# Mutating a minibinder against a DUF7768 domain-containing protein

The target is a DUF7768 domain-containing protein from Eubacteriales.

Target sequence: MKNKVFAYVCAPFEKDGFPVRETQEYSQSLFRLGYLPICPNVMFAGFLSNTVPSQKQARQDMSLEVLRRCRILVVCGNNITEEMTQEILLAERLGIVTVTFDGLKEVSEYTGSKTPRG

Starting binder sequence: DFYSFILKLLKDFGFVGVFAFDNEEDLKKAIEKGENKGEKGREKLKKFLERFLERHGIKDYKNMTKEELLEAVLNIIEKQRKKLKEIAKEAKEQ

Predicted structure:
């Protein structure tokens, strides 16, 4: 079985209690580019509370542990939170490639051959 | 103007280092102030470039001309693009 390229979706944490559709859309875009998108914010929002300090800390710790398994960190969106900054700093310290979504999309779409459908 | 040009290049090529400002709005203000020759905006842009260069192994930036600084940035951009293209090809081959 070939190893998928794990792409960490670095995005703001969900707010206002509805699904973070921007994060899900970025994840779908990464999937279409061939990556295995890893988005802890979407997964953890379903069962961990950001208003309970021990759960918030556990979420942040587990997200950083997941990041250690990823090949690339992709910054999604224009709002960089303090938590995202910590993720970016860890990625740079570990040698995990960091890039904005727009930067990754540019090199992925224009380095491909012709569009697959004629 | 030079510093705002460099930071825009880095942003356009997807470098996360430009997010050492707290968010995109702060970065936009720094670029605008640099273009309008605002002293605080220019100082933020200069600090951004210095930190970027240091992270990429360039420590003697204070002794470099603008032409040398631009060349160094372009080399870093090219290296990053090559690495991203290799990763992108690997992702598609899965």
């Amino acid at each position: 079985m070939k190893n998928k390229v794990f792409a960490y979706v670095c995005a703001p944490f969900e707010k206002d209690g509805f699904p973070v559709r921007e994060t899900q859309e970025y994840s779908q875009s990464l999937f279409r580019l061939g990556y295995l998108p890893i988005c802890p914010n979407v997964m953890f929002a379903g069962f961990l509370s950001n208003t309970v300090p021990s759960q918030k800390q556990a979420r942040q710790d587990m997200s950083l542990e997941v990041l250690r398994r990823c090949r690339i960190l992709v910054v999604c969106g224009n709002n960089i939170t303090e938590e995202m900054t910590q993720e970016i700093l860890l990625a740079e310290r570990l040698g995990i490639v960091t890039v904005t979504f727009d930067g990754l999309k540019e090199v992925s779409e224009y380095t491909g051959s012709k569009t697959p459908r004629g | 103007d030079f510093y705002s040009f460099i930071l825009k290049l880095l942003k356009d090529f997807g470098f996360v280092g430009v997010f050492a400002f707290d968010n995109e709005e702060d970065l936009k203000k720094a670029i605008e102030k640099g273009e309008n020759k605002g002293e605080k905006g220019r100082e933020k842009l200069k600090k951004f470039l210095e930190r970027f260069l240091e992270r990429h192994g360039i420590k003697d930036y204070k002794n470099m001309t603008k032409e040398e600084l631009l060349e160094a940035v372009l080399n870093i951009i090219e290296k990053q693009r090559k690495k991203l293209k290799e990763i992108a090809k690997e992702a598609k081959e899965q």

All structures and binding effects described here are computed, and none has been measured.

## Round 1: V16->I and L84->F

This pair comes out behind the starting design in the prediction. Binder V16 nestles among target V75, I88, T98, V99 and T100, whereas isoleucine finds no lasting contact. F84 keeps the leucine's partners, target V97, V99 and V107, and adds I72 and L104, but the binder moves and its I87 leaves target Y35. The extra bulk may displace neighboring contacts. The starting design remains the template, the design on which new mutations are made until another surpasses it.

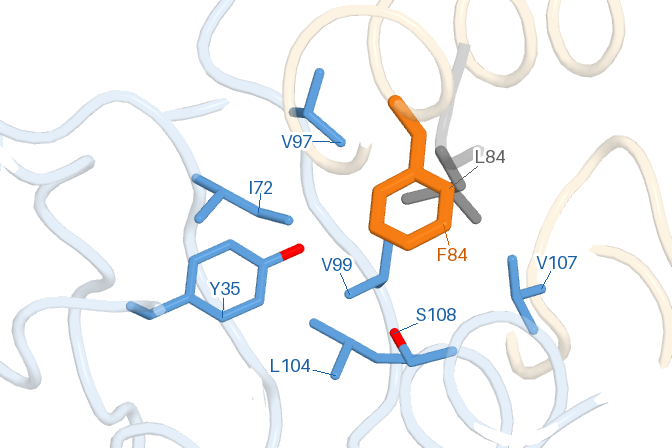
Binder L84->F near target I72, V97, V99, L104 and V107, with the old side chain gray, the new one orange and target residues blue. These views use one predicted model apiece and draw its polar contacts as dashes; the text goes by what most predictions agree on, which may be fewer bonds.

## Round 2: E90->A and A91->P

The predicted loss is large, and the variant cannot be placed reliably on the target. In the template, binder E90 forms a salt bridge with target R71 and lies against V5, while binder A91 fits against target V5, G34 and Y35. Alanine removes the charge, and proline is likely to distort helix 4, which carries both positions. Either could be responsible.

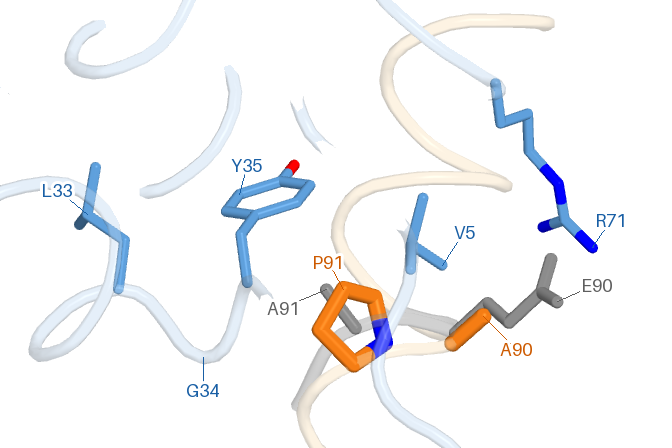
Binder E90->A and A91->P beside target V5, G34, Y35 and R71.

## Round 3: A88->Y and A91->S

The modelled interaction gets weaker. Binder A88 only grazes target Y35 and S108, while tyrosine rests against both and reaches T111. S91 keeps target V5 and Y35 but loses G34. Elsewhere, binder I87 trades target Y35 for V5 and I72, and binder Q94 loses its hydrogen bond to the backbone of target N3. The larger ring or the new hydroxyl may unsettle this end of the helix.

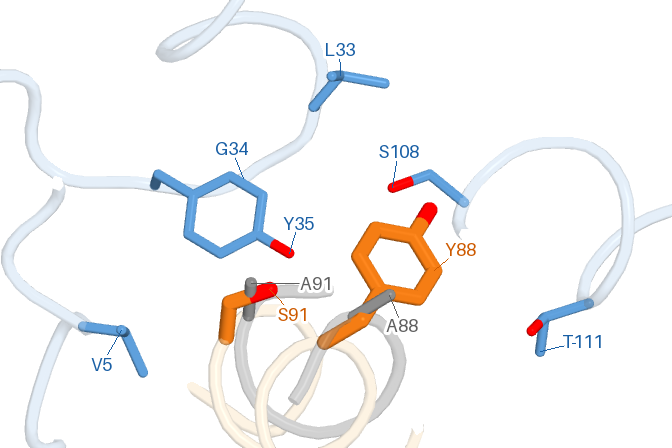
Binder A88->Y and A91->S with target V5, G34, Y35, S108 and T111.

## Round 4: V16->A and E24->V

These mutations are predicted to be neutral and are not retained. Binder A16 still meets target V75, T98 and V99, though no longer I88 or T100. Binder E24 only brushes target N78, whereas valine settles against I80. Either position 16 tolerates a smaller side chain, or the new nonpolar contact compensates.

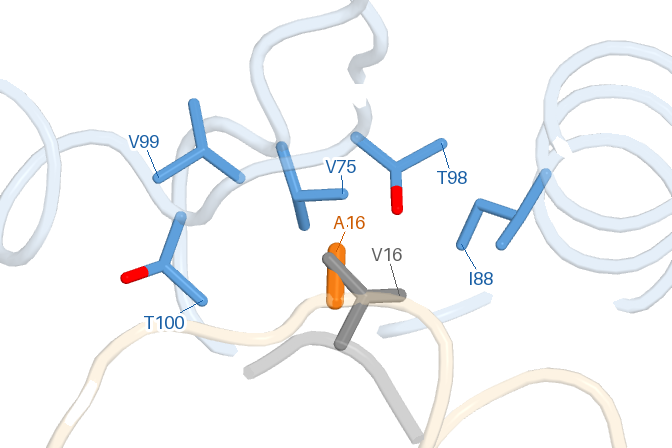
Binder V16->A among target V75, I88, T98, V99 and T100.

## Round 5: F13->W and K83->V

The prediction is essentially unchanged, and so is the template. Binder F13 skims target G103 and E106, and tryptophan skims only G103, so the larger ring finds little to cover. Binder K83 lies along target V97, which the shorter valine hardly reaches. A close contact there seems dispensable in this pairing.

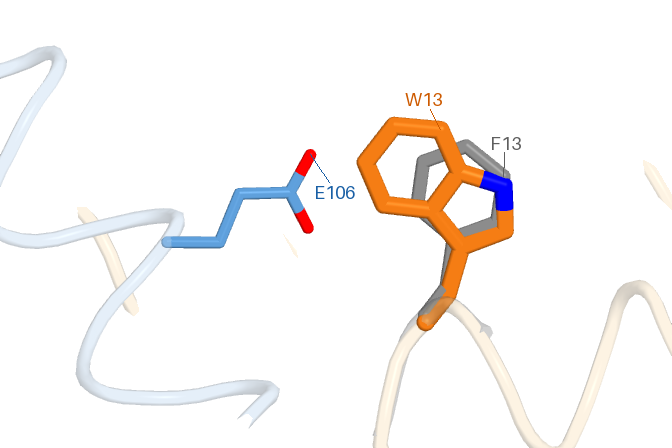
Binder F13->W near target E106.

## Round 6: R81->K and A91->S

Together these are computed to be unfavorable. Lysine keeps the charge of binder R81 but exchanges its salt bridge with target E106 for contact with V107. S91 hydrogen-bonds to the backbone of target V5 and G34, yet binder I87 loses target Y35, and binder Q94 loses target N3 and K4. Both serine variants disturb the same neighbors, which casts suspicion on A91->S without isolating it.

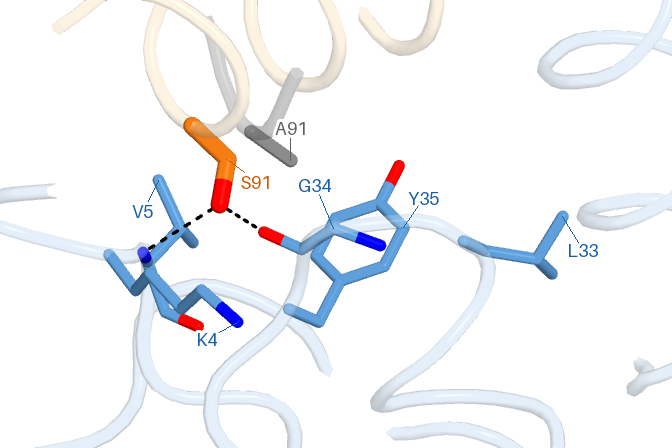
Binder A91->S beside target K4, V5, G34 and Y35.

## Round 7: G14->P and R81->Q

There is no clear predicted gain or loss, so the template stays. Proline, which has no backbone NH, gives up the backbone hydrogen bond between binder G14 and target T100 and leans on G103. Binder Q81 replaces the salt bridge to target E106 with a hydrogen bond to the backbone of K114. Binder F13 also gains target K114, T115 and P116. These new contacts may offset the lost ones.

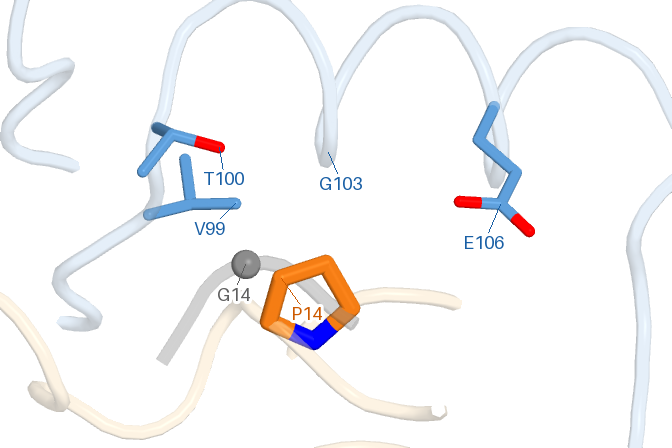
Binder G14->P near target V99, T100, G103 and E106.

## Round 8: F13->K and K83->T

This combination is predicted to be deleterious. Binder K13 loses the phenylalanine's light contact with target G103 and E106, while T83 still touches target V97. The binder repositions, breaking its G14 hydrogen bond to target T100 and parting its V16 from target V75. An aromatic residue at 13 may help support the adjoining loop, although threonine could also contribute to the loss.

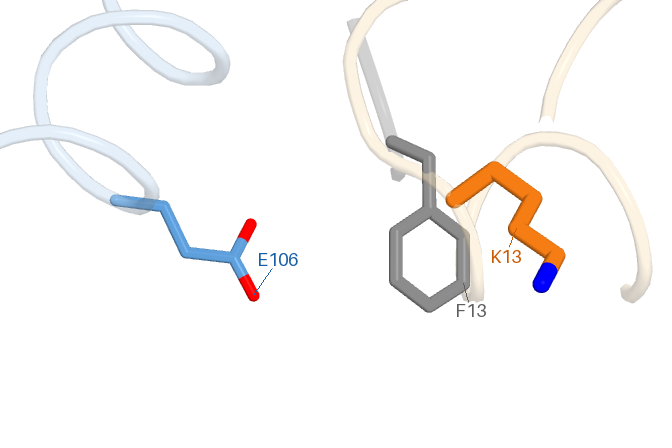
Binder F13->K near target E106.

## Round 9: V18->P and A20->G

The variant comes out ahead in the prediction and becomes the template. Neither binder position holds a persistent contact with the target before or after, and binder Q94 even loses its hydrogen bond to target N3. The contacts therefore do not explain the gain. Proline restricts the backbone and glycine permits unusual turns, so the pair may favor a loop shape that suits the target.

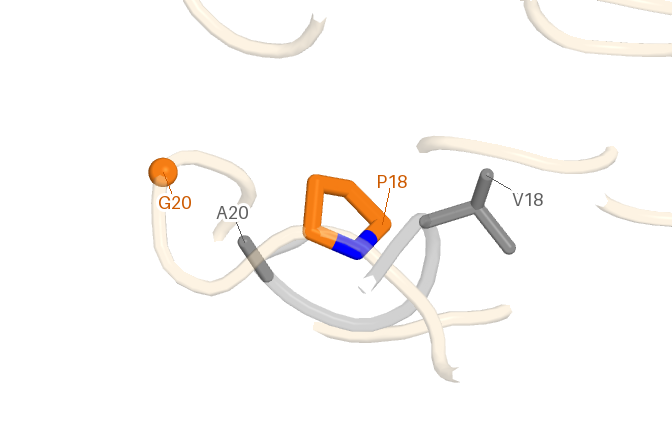
Binder V18->P and A20->G, with the old binder superposed on the new pose and no target residue near enough to draw.

## Round 10: K85->F and I87->E

The pair is computed to be strongly unfavorable, leaving no trustworthy model of the complex. In the template, binder K85 rests on target V107, and binder I87 on target Y35 and V97. Glutamate would put a charge against that largely nonpolar patch, a plausible cost, but the phenylalanine's effect cannot be separated from it.

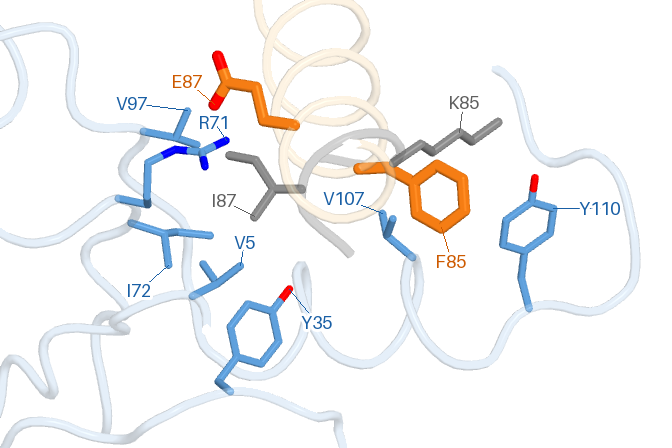
Binder K85->F and I87->E, overlaid on the earlier design's pose, near target Y35, V97 and V107.

## Round 11: F21->K and N75->K

These mutations bring a predicted gain and join P18 and G20 in the template. Binder N75 had a hydrogen bond to target R117, while neither new lysine, nor the old F21, engages the target consistently. The benefit is not evident from these contacts. Replacing a nonpolar ring with a charged side chain might suit the loop's surroundings.

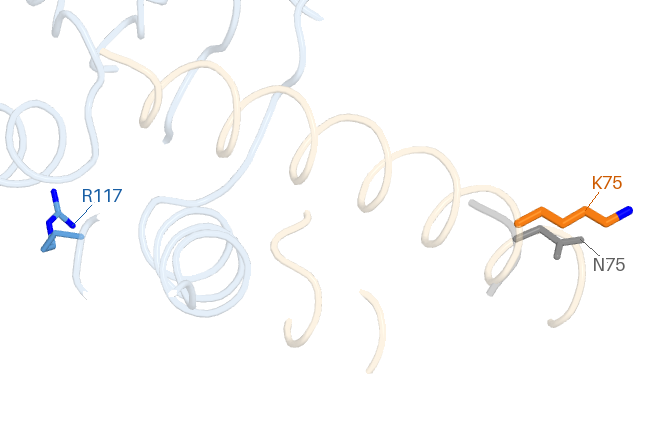
Binder N75->K near target R117.

## Round 12: F15->Y and V16->P

The variant falls behind the new template in the prediction. Binder F15 lightly touches target T100, whereas tyrosine contacts and hydrogen-bonds to target E92. P16 keeps target V75, the valine's only partner in this template, and adds I88. However, binder Q80 loses its hydrogen bond to the backbone of target T98, and binder R81 its salt bridge with target E106. The loop's new contacts may come at the expense of helix 4.

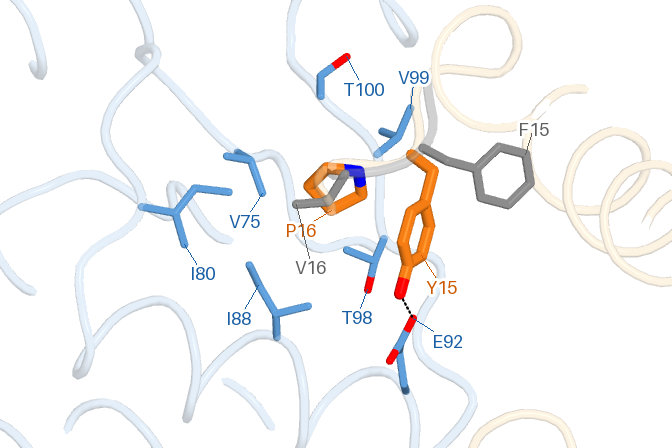
Binder F15->Y and V16->P with target V75, I88, E92 and T100.

## Round 13: F5->R and Q80->N

The modelled interaction gets much weaker. Binder position 5 stays clear of the target with either residue. Asparagine is one methylene shorter than binder Q80 and misses the backbone of target T98. Binder D12 takes over from G14 in bonding to target T100, and binder F19 loses target I80 and T85. The shorter reach may matter, as may an effect of arginine on the binder's own fold.

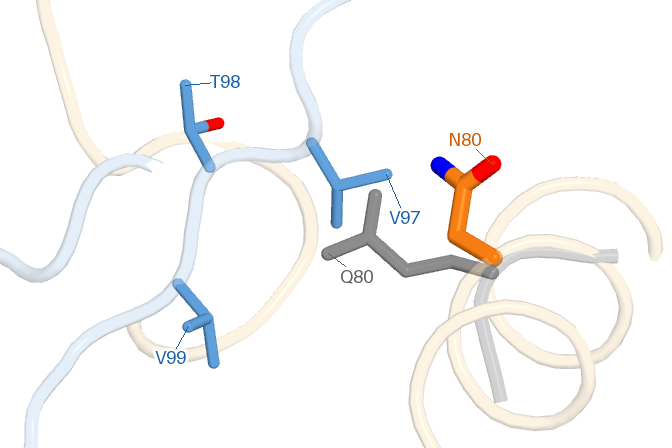
Binder Q80->N beside target V97, T98 and V99.

## Round 14: F15->Y and Q80->N

A large predicted loss follows. Binder Y15 only grazes target E92, and N80 sits loosely by target V97 and T98 without the glutamine's hydrogen bond. Binder F19 comes away from target I80, T85 and I88. Both mutations have appeared in other unfavorable pairs, so either or both may be costly.

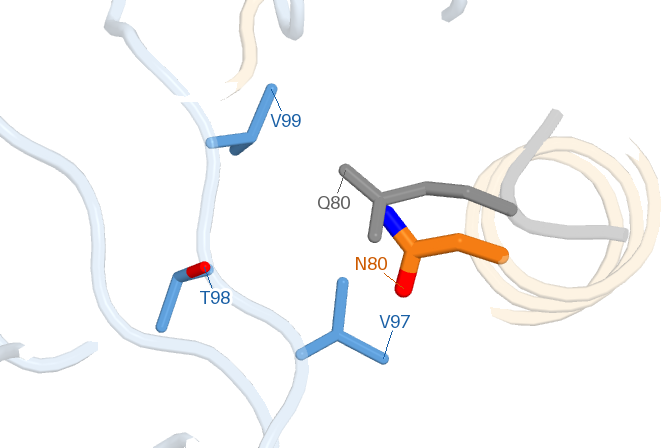
Binder Q80->N alongside the target strand bearing V97, T98 and V99.

## Round 15: V16->P and Q80->N

This pairing is predicted to be deleterious. Binder P16 leaves target V75 and only skims T100, while N80 again fails to bond to target T98. Binder L84 gains target L104, but binder I87 loses target Y35. The recurring loss of the T98 bond suggests that the glutamine's length matters.

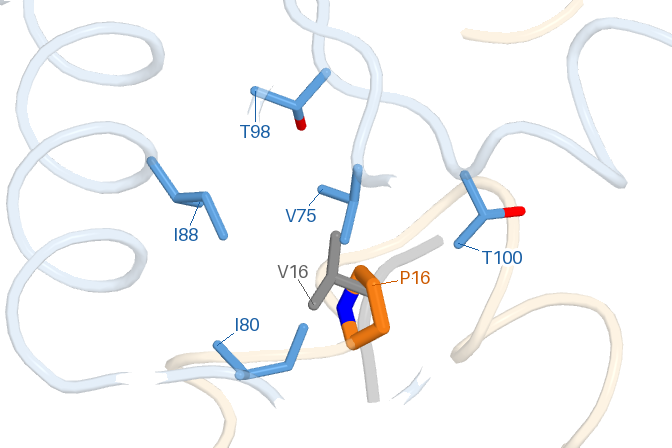
Binder V16->P near target V75, I88, T98 and T100.

## Round 16: F15->Y and K83->E

The variant comes out far behind in the prediction. Local contacts change little, with binder Y15 still brushing target T100 and E83 still against target V97. Yet the binder sits differently, its F19 losing target T85 and L89 and its R81 losing target E106. Either the added hydroxyl or the charge reversal could drive this rearrangement.

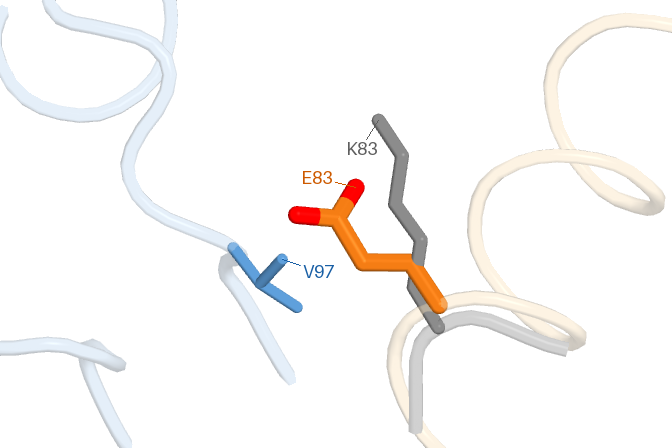
Binder K83->E next to target V97.

## Round 17: S4->A and V16->P

The computed effect is neutral, and the template is kept. Binder position 4 has no stable target contact with either residue. P16 retains target V75 and adds T98, while binder G20 and N23 gain hydrogen bonds to target T85 and I80, respectively. Proline thus seems tolerable here, pointing to F15->Y and Q80->N as the likelier liabilities in rounds 12 and 15.

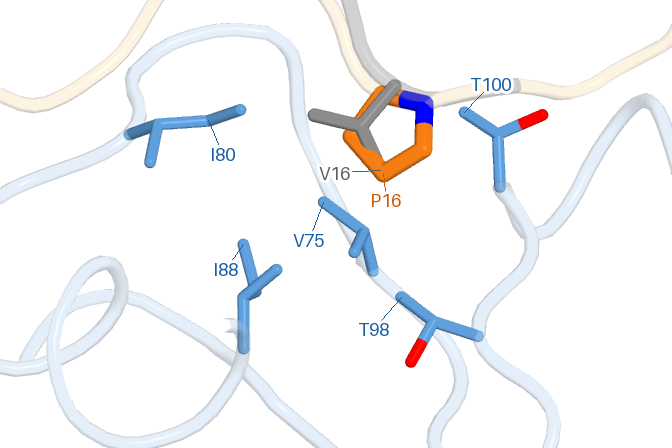
Binder V16->P among target V75, I80, I88, T98 and T100.

## Round 18: G14->Q and R81->K

These mutations are predicted to be strongly deleterious. Binder Q14 preserves the backbone hydrogen bond with target T100, but K81 loses target E106 and finds no regular partner. The binder moves, drawing its F19 off target I80, T85 and I88. Lysine again fails to reproduce the arginine's salt bridge, though round 7 suggests that losing it need not be costly, and a long side chain at 14 may share the blame.

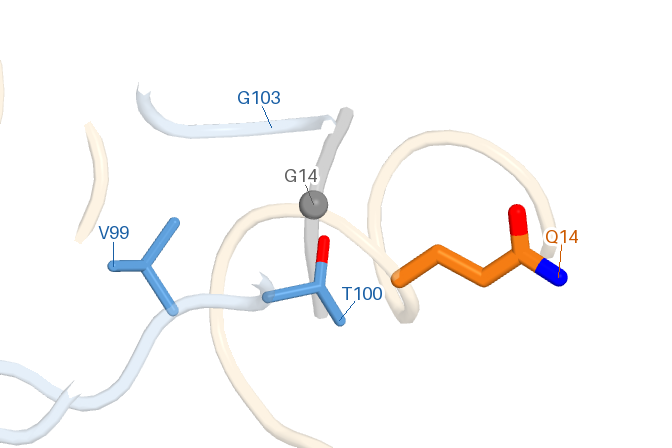
Binder G14->Q near target V99, T100 and G103.

## Round 19: K89->F and K92->L

The result is a predicted loss. Binder F89 lies against target T111, which the lysine scarcely reached. L92 also meets T111, but gives up the lysine's hydrogen bond to the backbone of target S108 and its contact with G112. Added nonpolar contact apparently does not repay the loss of these polar side chains.

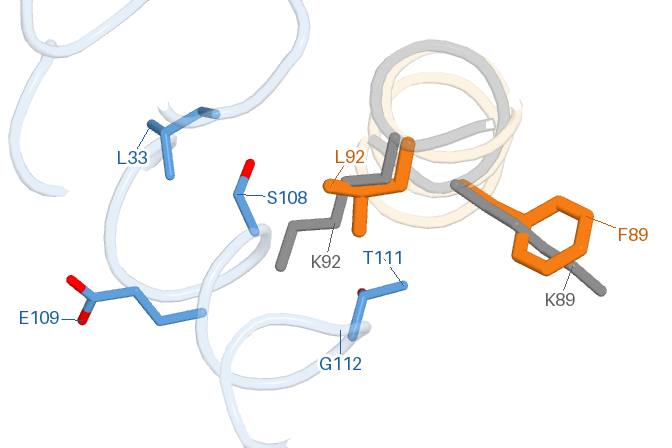
Binder K89->F and K92->L near target S108, T111 and G112.

## What the predictions favor

The best design is the template from round 11, carrying V18->P, A20->G, F21->K and N75->K. Its predicted binding is far better than that of the starting design, and its interface is modelled with confidence.

Final binder sequence: DFYSFILKLLKDFGFVGPFGKDNEEDLKKAIEKGENKGEKGREKLKKFLERFLERHGIKDYKNMTKEELLEAVLKIIEKQRKKLKEIAKEAKEQ

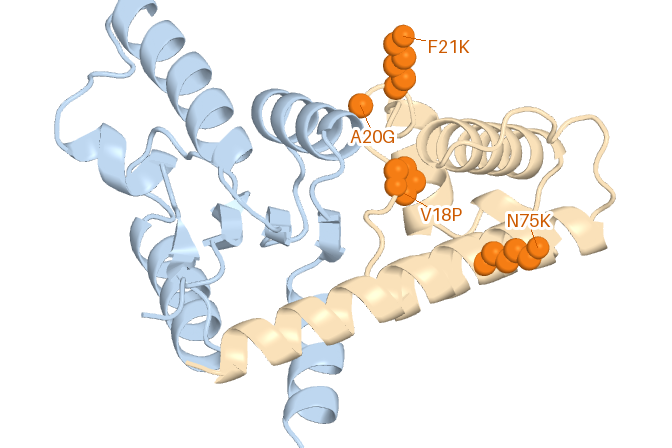
The final complex, with the target pale blue, the binder pale orange and side chains that differ from the start as orange spheres.

Because every mutation came with a partner, individual preferences are inferences. Along helix 4, the predictions favor nonpolar residues at binder 84 and 87, with leucine against target V97, V99 and V107 and isoleucine against Y35 and V97. They also favor small alanines at 88 and 91. Polar side chains flank this core: binder Q80 reaches the backbone of target T98, binder K92 that of S108, and binder E90 pairs with target R71. Binder R81 pairs with target E106, although glutamine there is tolerated alongside P14.

In the binder's loop, G14 bonds to target T100, F15 is best left as phenylalanine, and a compact residue at 16 meets target V75. Binder F19 covers target I80, T85, I88 and L89, contacts that erode in several of the largest predicted losses, and binder R55 adds a salt bridge to target E92 from helix 3. The favored P18, G20, K21 and K75 appear to act indirectly.

The predictions argue against shortening binder Q80, placing lysine at 81, adding a hydroxyl at 15 or 91, putting proline at 91, or introducing an acid at 83 or 87. They give no support to adding bulk to helix 4 merely to touch more of the target.